Antibody variants against a fructose-like phosphotransferase IIB component

A binder at this site faced a mixed surface, where nonpolar side chains on helices and a neighboring loop lay among acids, lysines and a histidine. Covering such a surface means displacing water from oily and polar groups alike. The target was fructose-like phosphotransferase enzyme IIB component 1 from Bacillota, and the binder was an antibody Fv. All structures and shifts in binding described here were computed, and none was checked by experiment.

Target sequence: MSKKIVGICACPVGIAHTYMAADAIEAAAKKLGYKSKVETQGSTGIEEKLSAKDLEEADLVIIATAVKLQEEDRLNGFEDKTVRVTLKDAITKSKEIIEENI

Starting design: VH: EVQLVQSGAEVKKPGASVKVSCKASGYIFIDVMIHWVRQAPGQGLEWIGGISAEIDLIVYRRKFQGRVTMTADTSTSTVYMELSSLRSEDTAVYYCARLYNNPGYDVWGQGTLVTVSS VL: DVQVTQSPSSLSASVGDRVTITCRSSQSALNRLGMQLLSWYLHKPGKAPQLLIYEASKLESGVPDRFSGSGSGTDFTLTISSLQPEDFATYYCMQVHGLTYTFGQGTKVEIK

Co-folded model of the target and the binder:
Amino acid sequence: MSKKIVGICACPVGIAHTYMAADAIEAAAKKLGYKSKVETQGSTGIEEKLSAKDLEEADLVIIATAVKLQEEDRLNGFEDKTVRVTLKDAITKSKEIIEENI
Amino acid sequence: EVQLVQSGAEVKKPGASVKVSCKASGYIFIDVMIHWVRQAPGQGLEWIGGISAEIDLIVYRRKFQGRVTMTADTSTSTVYMELSSLRSEDTAVYYCARLYNNPGYDVWGQGTLVTVSS
Amino acid sequence: DVQVTQSPSSLSASVGDRVTITCRSSQSALNRLGMQLLSWYLHKPGKAPQLLIYEASKLESGVPDRFSGSGSGTDFTLTISSLQPEDFATYYCMQVHGLTYTFGQGTKVEIK
């Protein structure tokens, strides 16, 4: 079975960096042959929201944010497979982040 | 009201540098990018690059790599674009523009004419 | 590199005409989140460009609804349903692909 990467990306006010980071994580996962689902939190709310099942099935959880996440309590219990990175690093270094942490 | 106000027109000789400023007001300076776009006489719009001070991200179009430097001063809500080793082909109107919330430039500066003549 | 080509390069039209401008890209504008990363701008001499349409089809606030955008992937269209005197300008599409921002060469709409 292919491994699964999930992510959550959030920006303070705008959504441009959020979508750039989410796209980079998904592109890197695809390049490495992994499944992925990435939630975004922005001015229009939460999109592609991760379920409890998504978190349980994930082999790696990537958090790329400049703000406190909405509904952060969902992440309780998943700390051992969660990595927190900057939005800049998610945008520019997602392949390396996945390789180093999966 | 969101505004981007640019520095005034410049006349330069070939080989010189120019530094254009773009001061932002009426919005939160964080979580945006400021991009630079130019238009040479008789030509279309040309993307140069962009900067986000909030996340320390700078992107240059490959054509300008090595000649362009973008910086930001968050204390004055101002970004700068410096273009070095100027040529006559660099004569253009230079615009700063905001990339915010949506993947489109929703606010533009008034433009800065840079003239490079021997 | 991304190539973005507009058609036509120029056109002549009268007030009240329906105008259609196309934008074709060498790379898909669709990102993995389902967004079409293509926008349309109006530009008049001596003025800053103005955003008309973002995400291929979404109308920017304050832009008249005679402007509409359509298309997906590599082929996009800007339509002006009934041309007004203030619409004589040059129009540009712009595509985002990765960290690259690419304008089409422009379409000049002139009064007949």

HC and LC mark the binder's heavy and light chains, and residues without either label belong to the target. Numbering runs sequentially along each chain, not by an antibody scheme. Each trial was built on and compared with the baseline, the best design up to that point.

Trial 1 made LC R32->T in CDR-L1. The arginine had formed a salt bridge with E26 while lying against the like-charged K30. The substitution was predicted to boost binding greatly and entered the baseline. Threonine made hydrogen bonds to D23, one involving backbone, and rested against E26 and A27, while LC N31 and LC L33 also gained contact with D23. A compact polar residue probably fitted this helix better and relieved the repulsion from K30.

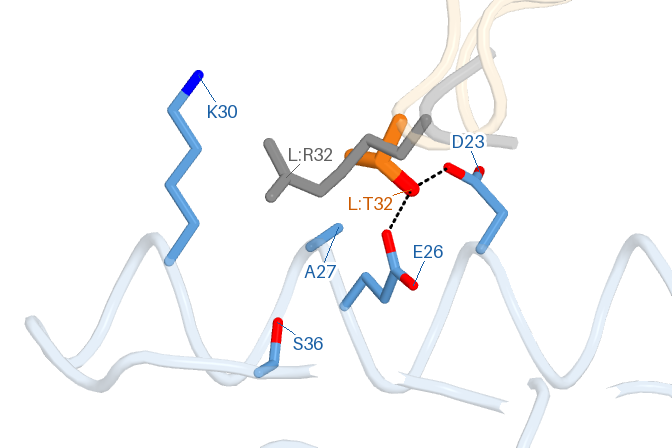
LC R32->T near D23, E26, A27 and K30, with the old side chain gray, the new one orange and target residues blue. These views use one predicted model apiece and draw its polar contacts as dashes; the text counts only contacts that most of the models share.

Trial 2 made HC D31->S in CDR-H1, where aspartate had touched C11, V13 and G14 and hydrogen-bonded to H17 and the G14 backbone. Predicted binding was about the same, and the baseline stood. Serine kept only the V13 contact, and HC Y100 also met V13. The aspartate's bonds may have done little more than repay the cost of removing water from its charge.

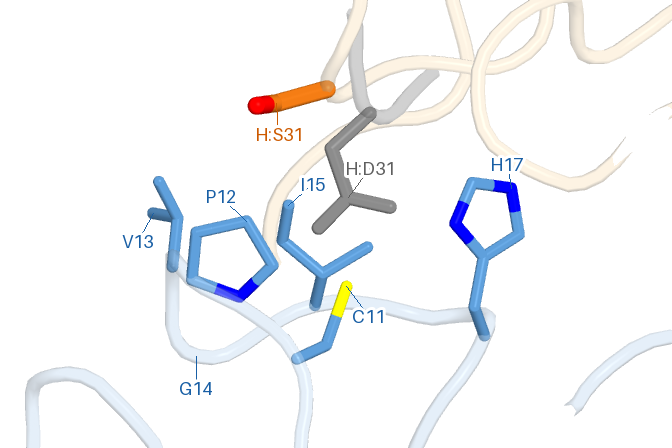
HC D31->S beside C11, V13, G14 and H17.

In trial 3, LC L33->H replaced a leucine lying against Y19, A22 and D23. This variant was less likely to bind, by the model, and was dropped. Histidine kept Y19 but traded the other two for E48 and a hydrogen bond to T40, and LC T32 lost A27. The new polar contacts apparently could not replace leucine's fit against the helix.

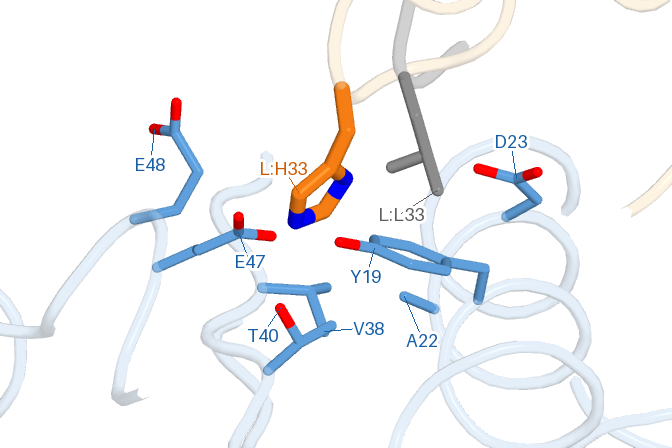
LC L33->H with Y19, A22, D23, T40 and E48.

Trial 4 combined HC M33->K, HC I55->L and LC T32->R. The methionine had touched M20, the isoleucine H17 and L87, and the threonine D23, E26 and A27. Predicted binding fell sharply, and the complex could not be placed reliably. Restoring arginine reversed trial 1 and probably contributed, while lysine may have been unwelcome beside nonpolar M20.

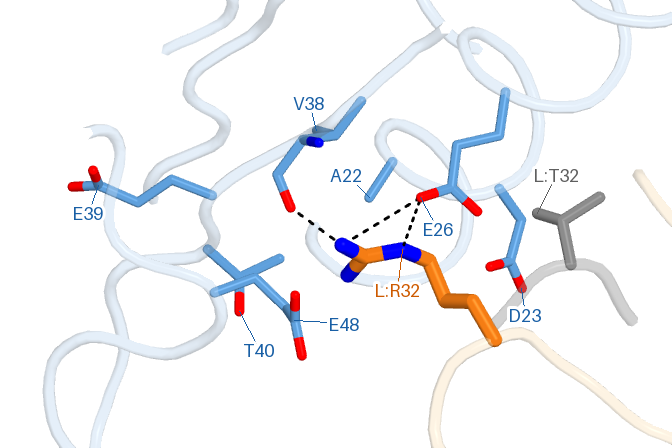
LC T32->R with A22, D23 and E26.

Trial 5 joined HC D31->Q and HC I55->L with LC M35->V. The old residues had met the target loop and H17, the H17 and L87 pair, and Y19, respectively. The model made this variant far less likely to bind and gave no trustworthy arrangement of the chains. Valine may have been too short to reach Y19, but no substitution could be singled out.

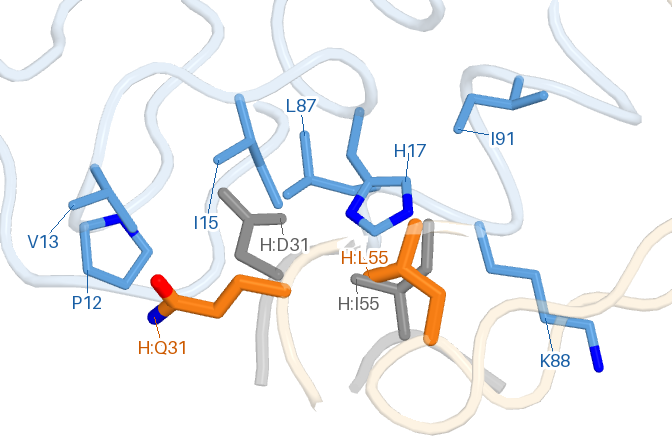
HC D31->Q and HC I55->L near V13, H17 and L87.

Trial 6 made HC Y100->A in CDR-H3, removing a ring that had only grazed V13 and A16. Predicted binding hardly moved, so tyrosine stayed. Alanine had no lasting target contact, which suggested that this side chain carried little of the interface.

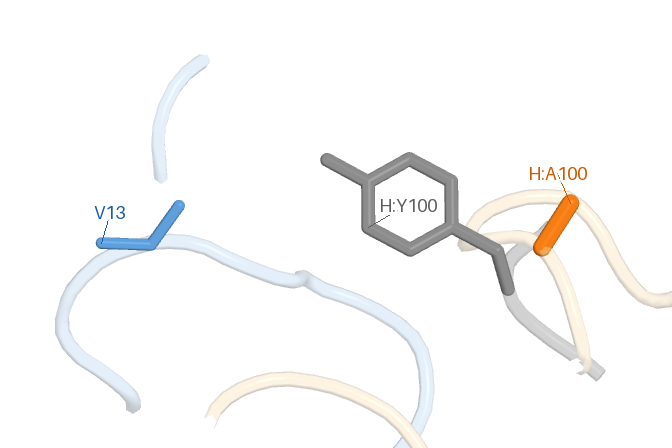
HC Y100->A near V13.

Trial 7 brought together HC M33->L, HC I55->Q and HC D56->E. The first two positions had covered M20, H17 and L87, and the aspartate had held K88 through a salt bridge and a backbone hydrogen bond. The set was predicted to diminish binding severely, leaving the new contacts uncertain. A polar amide beside L87 was one plausible cost, as was the altered reach of the other two side chains.

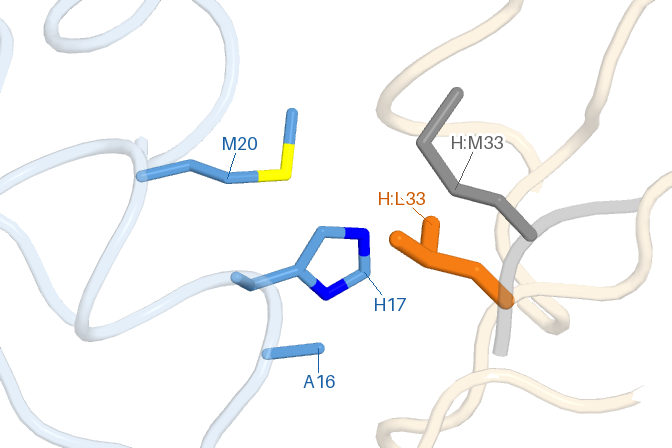
HC M33->L with A16, H17 and M20.

Trial 8 made HC S52->N, HC N101->F and LC L33->H. Serine had hydrogen-bonded to H17, asparagine had brushed I15, and leucine had sat against Y19, A22 and D23. Binding became much less likely, by the model, and no dependable complex emerged. The histidine had already been unfavorable alone, and the two larger HC residues may have added crowding.

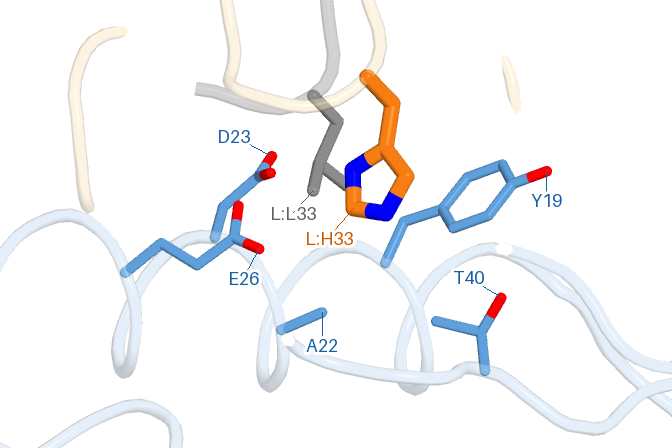
LC L33->H among Y19, A22, D23, E26 and T40.

Trial 9 paired HC V32->T with LC Y101->T, at positions in only faint contact with H17 and M20, respectively. The pair was predicted to diminish binding and was not kept. HC T32 still skimmed H17, LC T101 had no regular partner, and HC M33, HC L99 and HC Y100 gained contacts. These changes did not readily explain the decline.

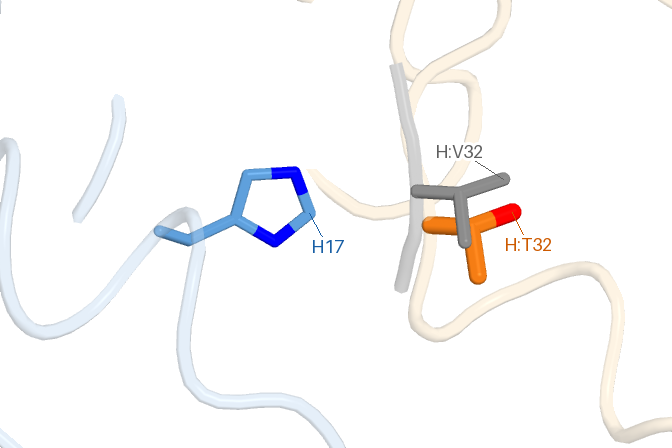
HC V32->T beside H17.

In trial 10, HC S52->Q and LC T32->I replaced small hydroxyl residues that had hydrogen-bonded to H17 and D23, respectively. Modelled binding dropped steeply, and the binding geometry was unresolved. Isoleucine's side chain could not hydrogen-bond to D23, and glutamine may have been too long beside H17, so either could have been responsible.

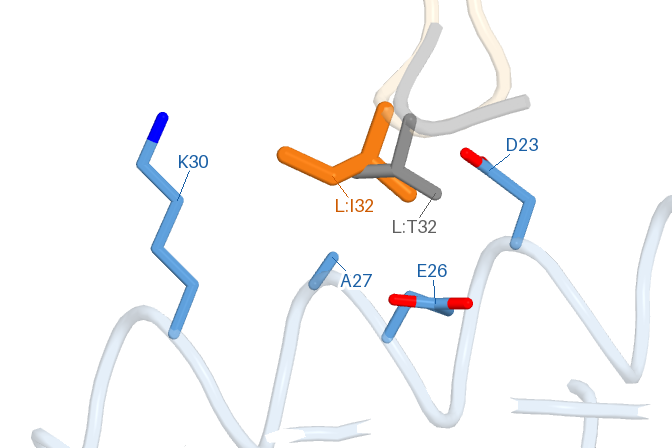
LC T32->I with D23, E26, A27 and K30.

Trial 11 combined HC L57->W, HC Y100->M and LC M35->F. Leucine had leaned on I91, tyrosine had grazed V13 and A16, and methionine had touched Y19. The result was far less likely to bind, by the model, with no reliable view of its contacts. Since HC position 100 had tolerated alanine, the two bulky new rings were the likelier cause, although neither was tried alone.

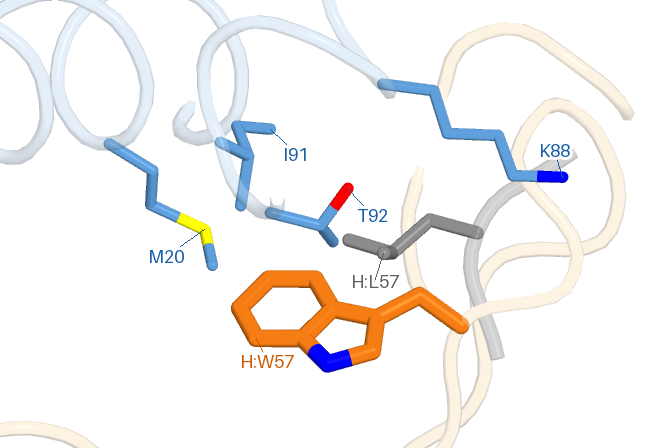
HC L57->W near M20, K88, I91 and T92.

Trial 12 made HC M33->N, HC I55->Q and LC N31->H, where the old residues had met M20, the H17 and L87 pair, and D23, respectively. A large loss of binding was predicted, and the binder's placement was doubtful. Exchanging two hydrophobic side chains for amides may have weakened the cover over M20 and L87, though the histidine's share was unknown.

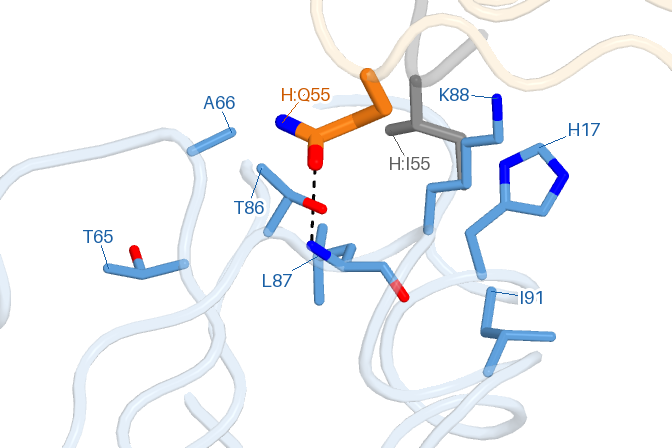
HC I55->Q with H17, L87, K88 and I91.

Trial 13 made HC S52->D and HC D56->E in CDR-H2, changing the hydrogen-bond partner of H17 and the salt-bridge partner of K88. This was predicted to diminish binding, so the baseline remained the design from trial 1. The new aspartate still bonded to H17, whereas glutamate kept the backbone hydrogen bond to K88 but lost the salt bridge. Its extra methylene may have misplaced the charge, a cost that new bonds from HC D31 to the target backbone apparently did not offset.

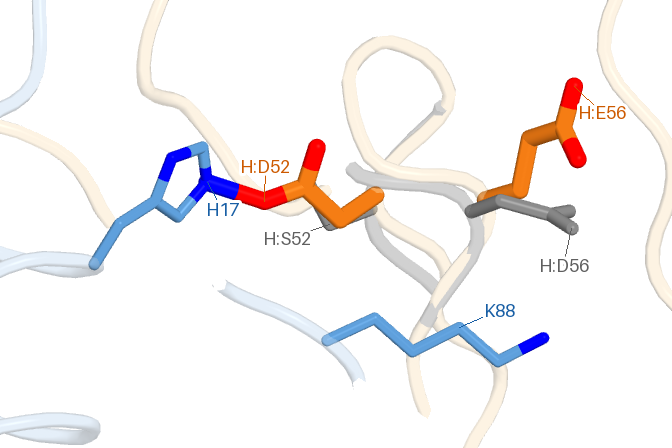
HC S52->D and HC D56->E with H17 and K88.

Trial 14 combined HC D31->S with HC P103->F in CDR-H3. The aspartate had engaged the target loop and H17, while the proline had made no consistent contact. The variant was more likely to bind, by the model, and both substitutions joined the baseline. Phenylalanine lay across A16, Y19 and M20, HC N101 gained a hydrogen bond to the A16 backbone, and serine only brushed V13, G14 and H17. Because the serine alone had been neutral in trial 2, the gain most likely came from the ring covering this nonpolar patch.

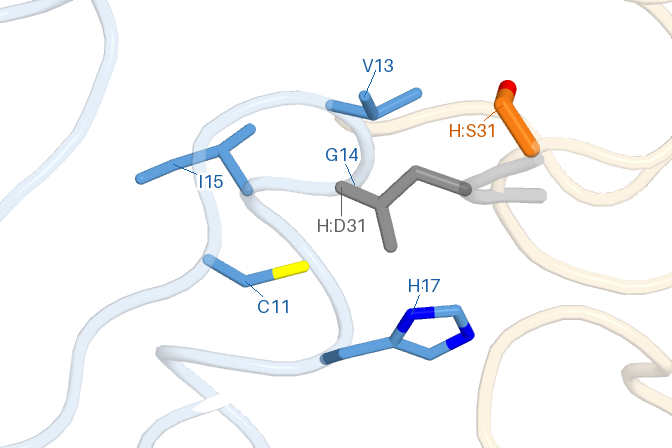
HC D31->S near C11, V13, G14, I15 and H17.

Trial 15 made HC E54->L, HC Y100->A and LC T32->S. Glutamate had skimmed C11, G14 and H17, tyrosine had grazed A16, and threonine had bonded to D23 while touching E26 and A27. Predicted binding was essentially unchanged, and the baseline was retained. Leucine settled against H17, alanine stayed marginal, and serine lost A27 but preserved the D23 bonds. The hydroxyl thus seemed more important than threonine's methyl group, although opposing effects could have cancelled.

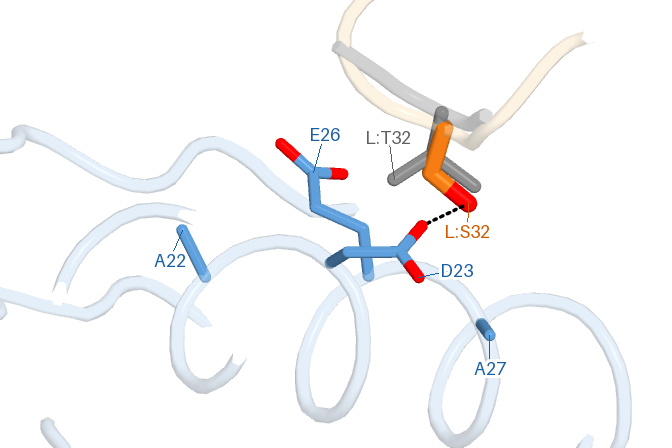
LC T32->S with A22, D23, E26 and A27.

Trial 16 combined HC I28->T, HC V32->H and HC E54->L. Isoleucine had lacked a stable target contact, valine had brushed H17, and glutamate had lightly met C11, G14 and H17. Together the substitutions were predicted to boost binding, and all three were carried forward. Leucine rested on H17, threonine and histidine remained as peripheral as their predecessors, and HC N101 lost its bond to A16. Nonpolar cover for H17 may have helped, but the same leucine had been part of the neutral trial 15, so the contacts left the credit unassigned.

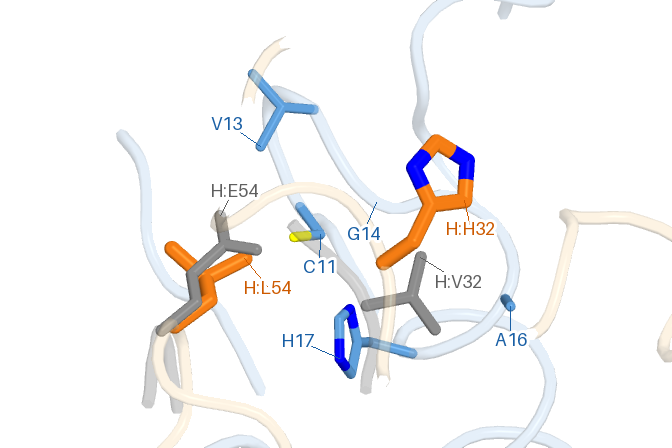
HC E54->L and HC V32->H near C11, G14, A16 and H17.

Trial 17 paired HC H32->S with LC T32->N. Histidine had only grazed H17, while threonine had bonded to D23 and touched E26 and A27. The variant was about as likely to bind as the baseline, by the model, and was not adopted. Both new residues reproduced the old contacts, and HC N101 regained its bond to the A16 backbone. A small amide could apparently serve D23 much as a hydroxyl did.

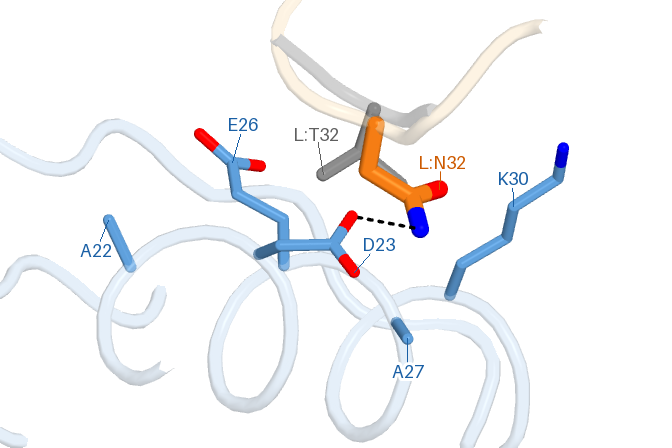
LC T32->N with D23, E26, A27 and K30.

The best design overall came from trial 16 and carried LC R32->T, HC I28->T, HC D31->S, HC V32->H, HC E54->L and HC P103->F. By the model, it was far more likely to bind than the starting design, and its interface was predicted with confidence.

Final design: VH: EVQLVQSGAEVKKPGASVKVSCKASGYTFISHMIHWVRQAPGQGLEWIGGISALIDLIVYRRKFQGRVTMTADTSTSTVYMELSSLRSEDTAVYYCARLYNNFGYDVWGQGTLVTVSS VL: DVQVTQSPSSLSASVGDRVTITCRSSQSALNTLGMQLLSWYLHKPGKAPQLLIYEASKLESGVPDRFSGSGSGTDFTLTISSLQPEDFATYYCMQVHGLTYTFGQGTKVEIK

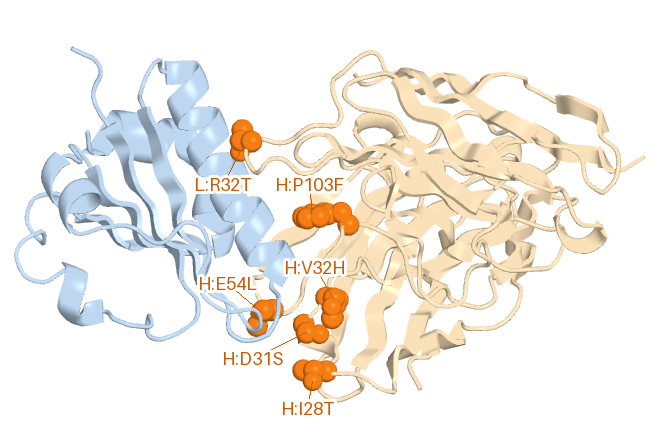
The whole final complex, with the target pale blue, the binder pale orange and side chains that differ from the start as orange spheres.

For this target, the predictions most clearly favored a small, neutral hydrogen-bonding residue at LC position 32 facing D23, and phenylalanine at HC position 103 over A16, Y19 and M20. Around these, the favored design placed hydrophobic side chains on the helices: LC L33 and LC M35 on Y19, HC M33 on M20, HC L54 on H17, HC I55 on H17 and L87, and HC L57 and LC L99 on I91. Short polar partners completed the interface, with HC S52 at H17 and HC D56 at K88, while HC positions 31 and 100 tolerated smaller residues.

The predictions disfavored arginine at LC position 32 beside K30 and histidine in place of LC L33. With less certainty, because these substitutions came in groups, they also argued against polar residues at HC positions 33 and 55, longer side chains at HC positions 52 and 56, and bulky rings at HC position 57 and LC position 35.